# Nanobody mutants against a fungal N-terminal domain-containing protein

The target was a fungal N-terminal domain-containing protein from Aspergillaceae.

Target sequence (possibly a single domain): MESEVTNEPQIDYNEVLVHISTNLTNALNTYGSSSAQYQTVLEILKDCLRQIDRARNQVAQNLDPDTLSVALGFLEIGK

Starting nanobody (numbered sequentially, not by an antibody scheme): QVQLVESGGGLVQAGGSLRLSCAASGFTFSNHNMAWFRRAPGKEREFVAAISSIIRSAFYTDSVKGRFTISRDHAKNTVSLQMNSLRPEDTAVYYCAASDQYDYNIDLAEYWGQGTRVTVSA

Backbone model:
Amino acid sequence: MESEVTNEPQIDYNEVLVHISTNLTNALNTYGSSSAQYQTVLEILKDCLRQIDRARNQVAQNLDPDTLSVALGFLEIGK
Amino acid sequence: QVQLVESGGGLVQAGGSLRLSCAASGFTFSNHNMAWFRRAPGKEREFVAAISSIIRSAFYTDSVKGRFTISRDHAKNTVSLQMNSLRPEDTAVYYCAASDQYDYNIDLAEYWGQGTRVTVSA
């Protein structure tokens, strides 16, 4: 696995998704799923996932599946 | 003495363009996510755009995607919002906000500007 961190510039979507998911969990528990606080972070998550999808193969290989699964779970809340 | 000062608002025709700026001081600019929100008359404040300090990527609400571009200038400690193809429904007071680089709950951002008014005439 060549995912060892170096000085090579690479967007680390794993770290961003962890923080976005933490923010969503906190906003959900504090303000509820219909709140502006939750919905704004959810919009950011959706756009982040669209960026990941457009990046395709390379990002999919580097993405932690557990981190992705947690993030995708927020898309199912309120369905 | 943290300050976020918006500028560049005004009156513009529909279809026109406008560039908003937000000058930041009193905190470490590079350690913060920057965002623009807007409040139309009689409506709640809504998210427009954000730029992450960690990944340097921009995020947008769907209604402005393809028309608005958020950018930051580290030399001047400013964040800008380039607004193209403006519509009357973009009429609002636009607010600059800053949150810690790990915090995407930008509705709860620690720092907010006073706002700059944008009016888009038909």

All structures and binding effects below were computed, not measured.

## 1. Leu108Arg

For Leu108Arg, binding was expected to hold, and the starting design remained the baseline. In CDR3, Leu108 had rested against target Tyr31, whereas arginine only grazed the ring. That hydrophobic contact apparently contributed little.

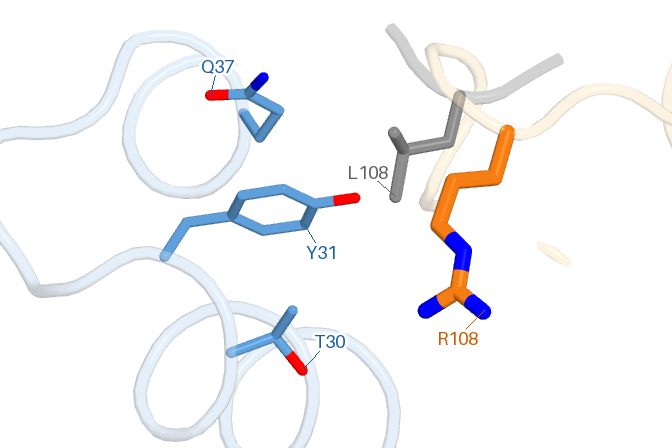
Leu108Arg near target Tyr31 and Gln37, with the old side chain in gray, the new one in orange and target residues in blue. Only one of the repeated predictions is pictured each time, with dashes for its possible hydrogen bonds; the description keeps to bonds found in a majority of the models.

## 2. Tyr102Trp

Tyr102Trp was flagged as possibly neutral for predicted affinity and was not retained. In CDR3, Tyr102 lay against target His19, and the larger indole also reached Glu15 and Val16 on the same helix. Covering more of this surface brought no evident benefit.

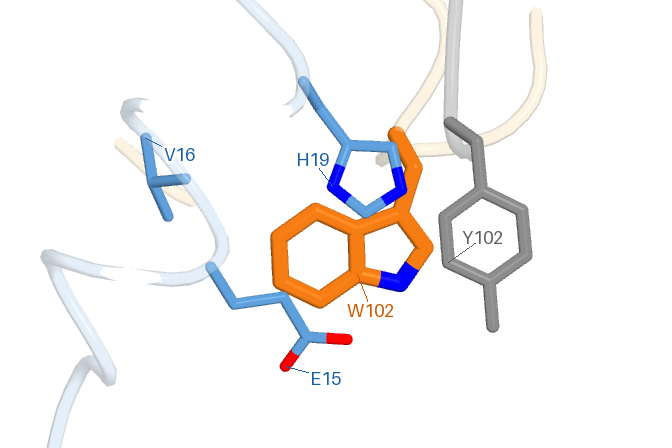
Tyr102Trp beside target Glu15, Val16 and His19.

## 3. Asp103Asn

The mutant bearing Asp103Asn was predicted to bind better and became the baseline. This CDR3 residue made only marginal contact with target Asn23 before and after, so the contacts did not explain the gain. One possibility is that removing a negative charge, at nearly constant size, suited a target with a net negative charge.

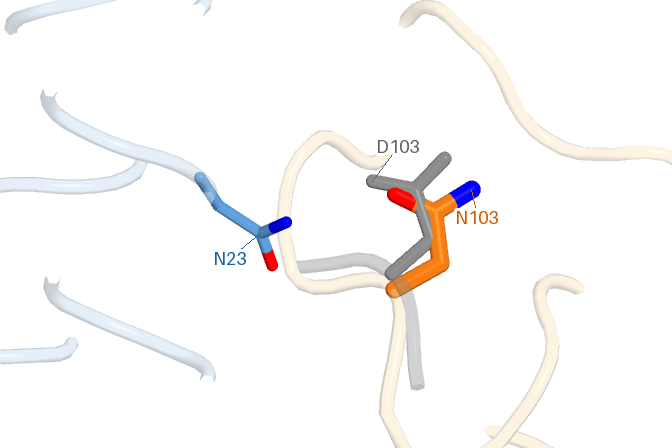
Asp103Asn beside target Asn23.

## 4. Asn105Phe

With Asn105Phe, computed binding moved sharply downward, and the baseline was kept. Asn105 in CDR3 had sat against target Asn23 and hydrogen-bonded to its backbone. The mutant could not be placed reliably on the target. A phenyl ring cannot make that bond and may also have been too bulky for the site.

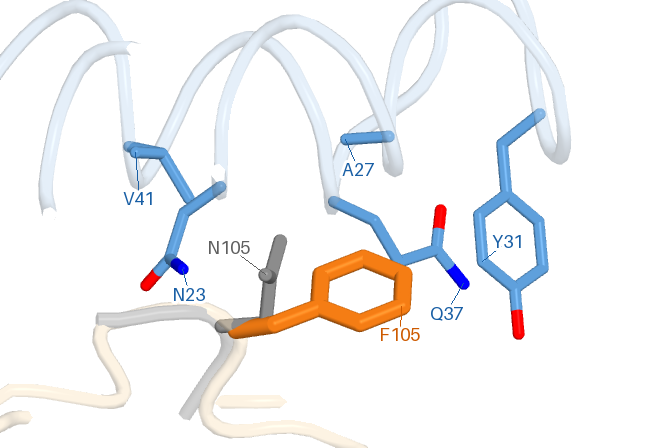
Asn105Phe with target Asn23, Ala27, Tyr31, Gln37 and Val41.

## 5. Tyr104Thr

Versus the baseline, Tyr104Thr was predicted to bind far worse and was discarded. Tyr104 in CDR3 had nestled among target His19, Ile20, Asn23 and Ile44, with its backbone hydrogen-bonded to Asn23. No dependable binding geometry emerged for the mutant. Threonine was probably too short to span the two target helices as the ring had.

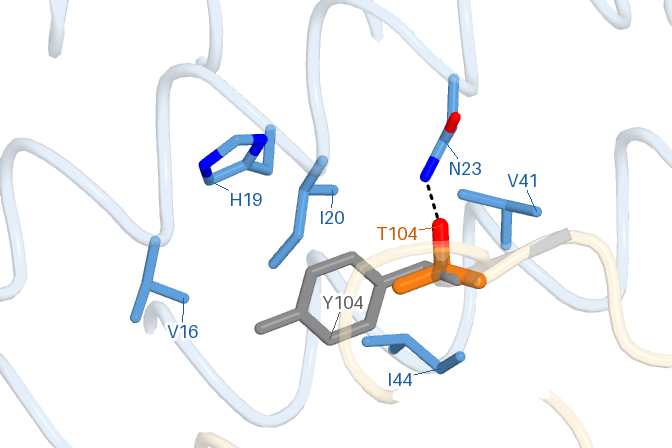
Tyr104Thr among target His19, Ile20, Asn23 and Ile44.

## 6. Tyr102Thr

For Tyr102Thr, binding was expected to stay level, and the baseline stood. In the baseline complex, Tyr102 contacted target Glu15 and His19 and formed a hydrogen bond to Glu15. Threonine kept only the His19 contact, suggesting that both the ring and the bond were dispensable.

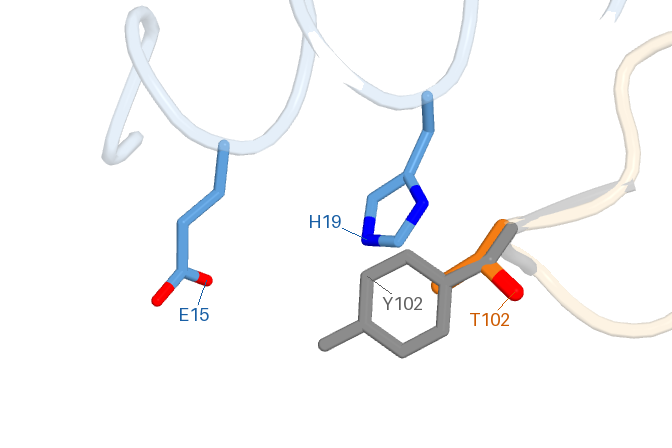
Tyr102Thr beside target Glu15 and His19.

## 7. Asn103His

Asn103His registered a loss of predicted affinity and was not kept. Like asparagine, histidine only brushed target Asn23. Elsewhere, binder Asn105 gained a backbone hydrogen bond to target Asn23 and contact with Val41, and binder Asp107 gained a hydrogen bond to target Thr40. These additions did not account for the decline; the loop may have accommodated a ring poorly here.

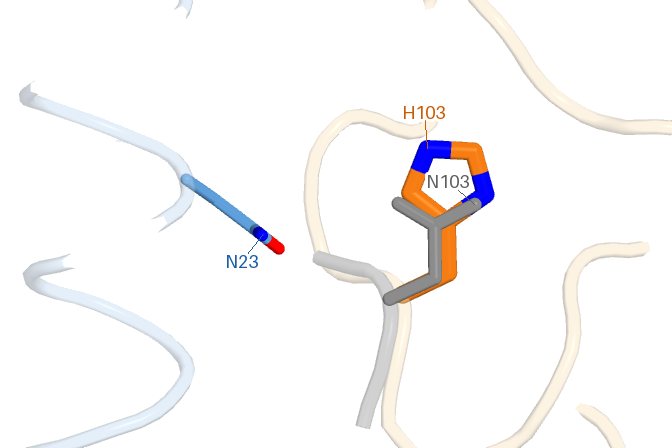
Asn103His beside target Asn23.

## 8. Asp107Leu

The nanobody carrying Asp107Leu was modelled as binding about as well as the baseline, which was retained. In CDR3, Asp107 had touched target Gln37, and leucine extended this to Ala36 and Thr40. Binder Arg56 gained a hydrogen bond to the target Pro9 backbone, and binder Ile106 and Leu108 met target Ile44 and Tyr31, respectively. However, binder Phe47 left target Thr40, and binder Asn105 lost its bond to the target Asn23 backbone. The gains and losses may have cancelled.

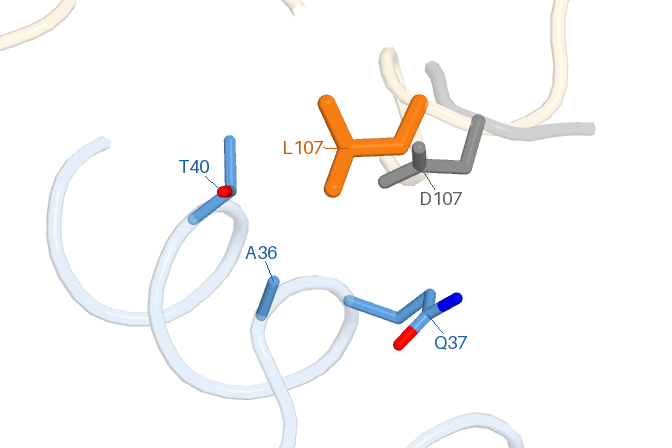
Asp107Leu with target Ala36, Gln37 and Thr40.

## 9. Tyr102Ser

Tyr102Ser moved computed binding in neither direction and was not adopted. Serine stayed against target His19 but gave up the packing and hydrogen bond with target Glu15. As with threonine, a small side chain appeared sufficient.

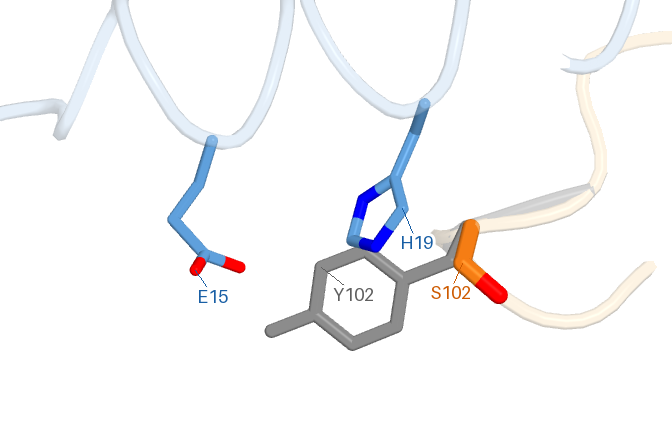
Tyr102Ser beside target Glu15 and His19.

## 10. Tyr104Met

Relative to the baseline, Tyr104Met was predicted to bind worse and was set aside. Methionine preserved the tyrosine's packing partners and backbone hydrogen bond, and also reached target Val41. In CDR2, Ile55 gained contact with target Ile44, and Arg56 with target Pro9 and Ile11. Meanwhile, binder Asn105 and Ile106 lost their packing against target Asn23 and Thr40, respectively. A flexible chain may have supported the neighboring CDR3 residues less well than a rigid ring.

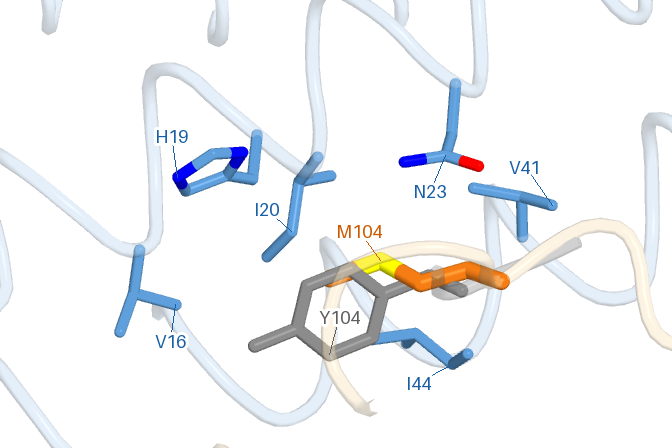
Tyr104Met among target His19, Ile20, Asn23, Val41 and Ile44.

## 11. Asn103Tyr

For Asn103Tyr, binding was expected to fall steeply, so asparagine stayed. Contact with target Asn23 remained minimal. Binder Asn105 and Leu108 gained packing with target Val41 and Tyr31, respectively, and binder Asp107 gained a hydrogen bond to target Thr40, none of which explained the loss. Together with the histidine mutant, this suggested a penalty that grew with side-chain size.

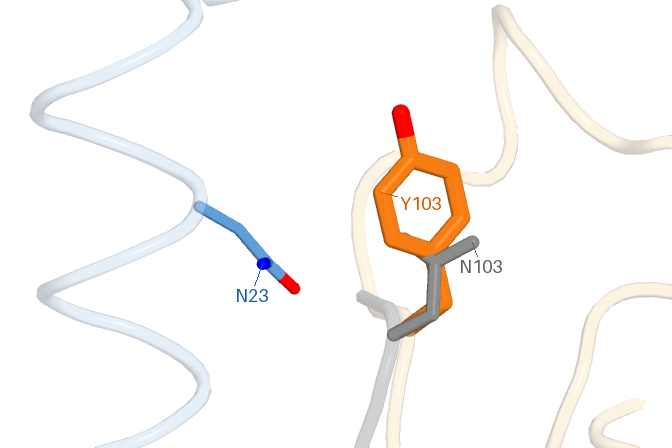
Asn103Tyr beside target Asn23.

## 12. Ile55His

Ile55His was flagged for lower predicted affinity and was not carried forward. In CDR2, Ile55 had leaned on target Val16, with its backbone hydrogen-bonded to target Gln51. Histidine still touched Val16 but bonded to target Glu15 instead, and the nanobody shifted. Binder Phe47, Ala58 and Phe59 gained contacts, while hydrogen bonds were lost from binder Ser57 to target Asp47 and Gln51, and from binder Tyr102 to target Glu15. The polar ring may have drawn CDR2 out of a more favorable position.

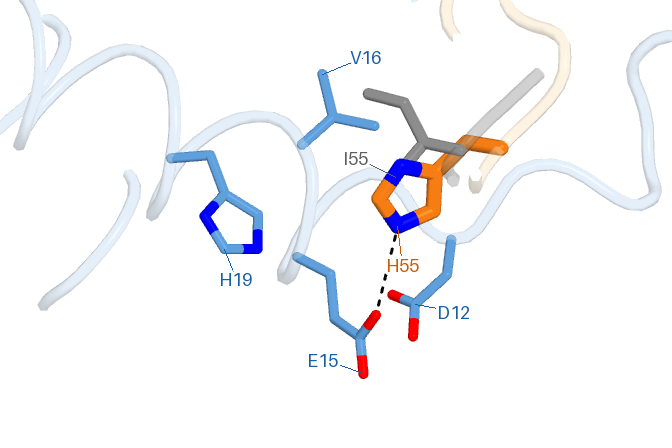
Ile55His near target Asp12, Glu15, Val16 and His19, with the old binder superimposed on the new pose.

## 13. Ile54Trp

The mutant bearing Ile54Trp was predicted to bind much more weakly than the baseline and was dropped. Ile54 in CDR2 had made a hydrophobic contact with target Val16, whereas the mutant yielded no trustworthy complex. The indole was plausibly too large for this site.

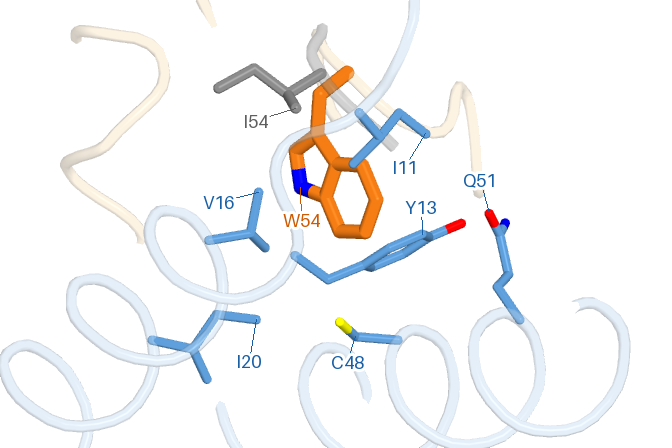
Ile54Trp with target Ile11, Tyr13, Val16 and Cys48.

## 14. Ile55Leu

With Ile55Leu, computed binding moved upward, and this mutant became the baseline. Leucine kept the backbone hydrogen bond to target Gln51 and exchanged contact with target Val16 for packing against Cys48 and Gln51. Binder Ile54 also gained contact with target Ile11. Moving the branch point outward probably gave a better fit against the Gln51 helix while preserving the aliphatic character that histidine lacked.

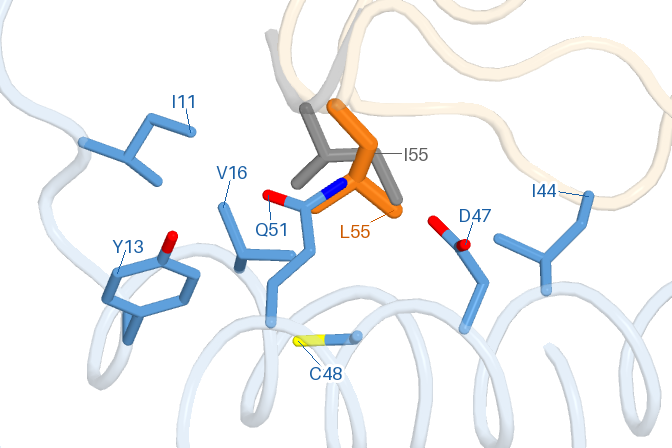
Ile55Leu with target Ile11, Val16, Cys48 and Gln51.

## 15. Ile106Phe

Compared with that baseline, Ile106Phe was predicted to bind better and replaced it. Ile106 in CDR3 had scarcely reached target Ile44, whereas phenylalanine lay against both Thr40 and Ile44. New hydrogen bonds linked binder Asn105 to target Asn23 and binder Asp107 to target Tyr31. The ring likely filled spare space against the helix and may have steadied the loop.

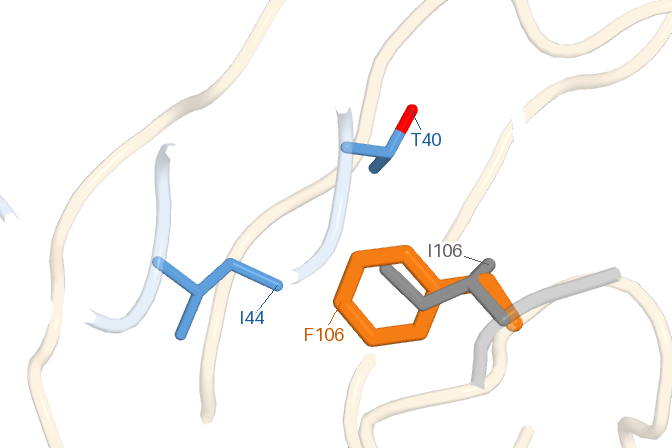
Ile106Phe beside target Thr40 and Ile44.

## 16. Phe59Tyr

For Phe59Tyr, binding was expected to hold, leaving the baseline in place. In CDR2, Phe59 had covered target Glu43, Ile44 and Asp47. Tyrosine lost the Glu43 contact and added a hydrogen bond to Asp47. The bond may only have repaid the cost of removing water from the polar groups.

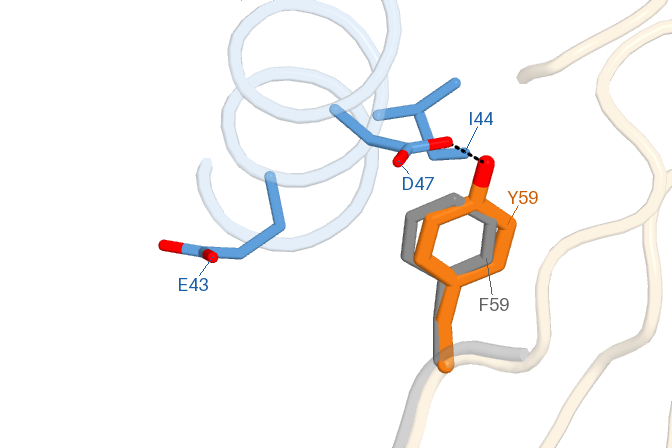
Phe59Tyr with target Glu43, Ile44 and Asp47.

## 17. Tyr102Arg

Tyr102Arg appeared neutral for predicted affinity and was not retained. Arginine kept contact with target His19 but not Glu15, and binder Phe106 lost contact with target Thr40. No salt bridge formed with the nearby glutamate, which may be why the positive charge gave no advantage.

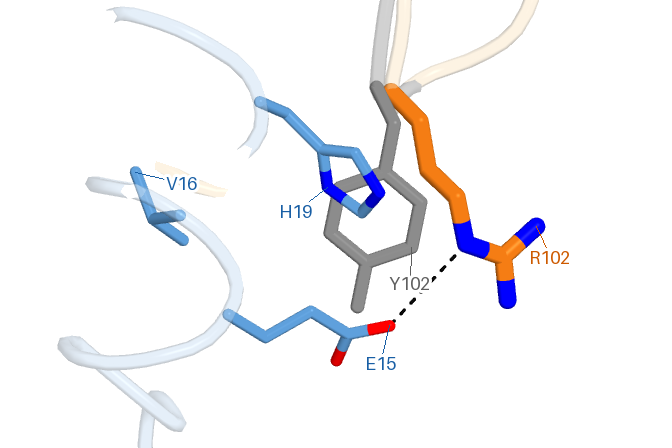
Tyr102Arg beside target Glu15, Val16 and His19.

## 18. Asp107Glu

The nanobody carrying Asp107Glu was modelled as binding about as well as the baseline, which was kept. Both acids hydrogen-bonded to target Tyr31 and touched target Gln37. The longer glutamate also rested against Tyr31, apparently to little effect.

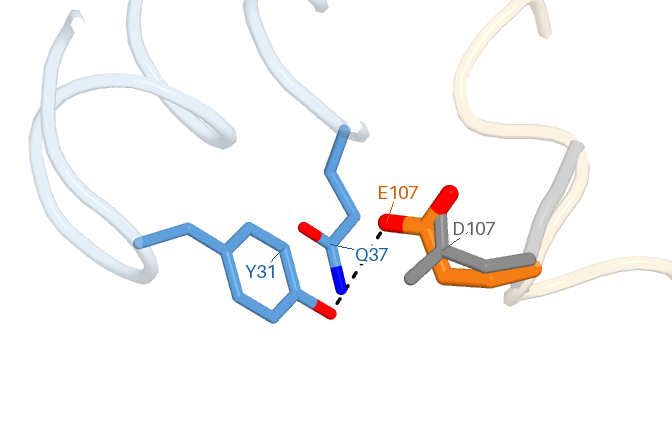
Asp107Glu beside target Tyr31 and Gln37.

## Final design and target preferences

The best design carried Ile55Leu/Asp103Asn/Ile106Phe. It was predicted to bind far better than the starting nanobody, and its interface was modelled with confidence.

Final sequence: QVQLVESGGGLVQAGGSLRLSCAASGFTFSNHNMAWFRRAPGKEREFVAAISSILRSAFYTDSVKGRFTISRDHAKNTVSLQMNSLRPEDTAVYYCAASDQYNYNFDLAEYWGQGTRVTVSA

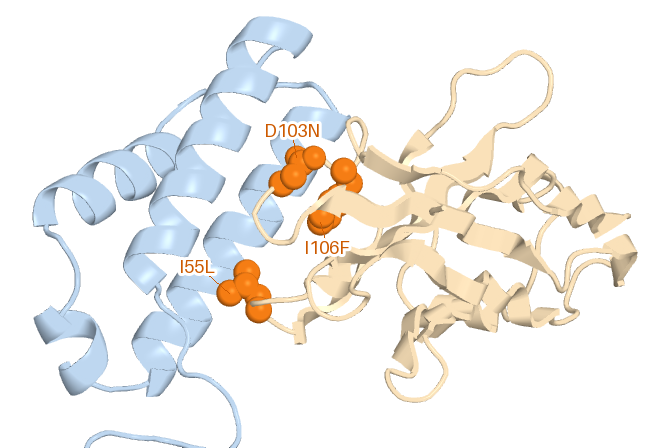
The final complex, with the target in pale blue, the nanobody in pale orange and the side chains that differ from the start as orange spheres.

The predictions favored a binder with aromatic CDR3 side chains against the target helices: Tyr104 across target His19, Ile20, Asn23 and Ile44, and Phe106 on target Thr40 and Ile44. Between them, the compact amide of Asn105 hydrogen-bonded to target Asn23 and Asn26. Binder position 103 did best with small, neutral asparagine despite making little contact.

In CDR2, the predictions favored medium-sized aliphatic residues, with Ile54 on target Ile11 and Val16, and Leu55 on target Cys48 and Gln51. Phenylalanine and tyrosine served about equally at binder position 59. Binder Arg56 formed a salt bridge with target Glu8, binder Ser57 hydrogen-bonded to target Asp47 and Gln51, and framework Phe47 touched target Thr40, although none of these was varied.

Binder positions 102, 107 and 108 tolerated the mutations tried, and extra contacts there brought no predicted gain. The predictions argued against replacing the ring at binder position 104 with a short or flexible chain, placing histidine at 55, or introducing bulky rings at 54, 103 or 105.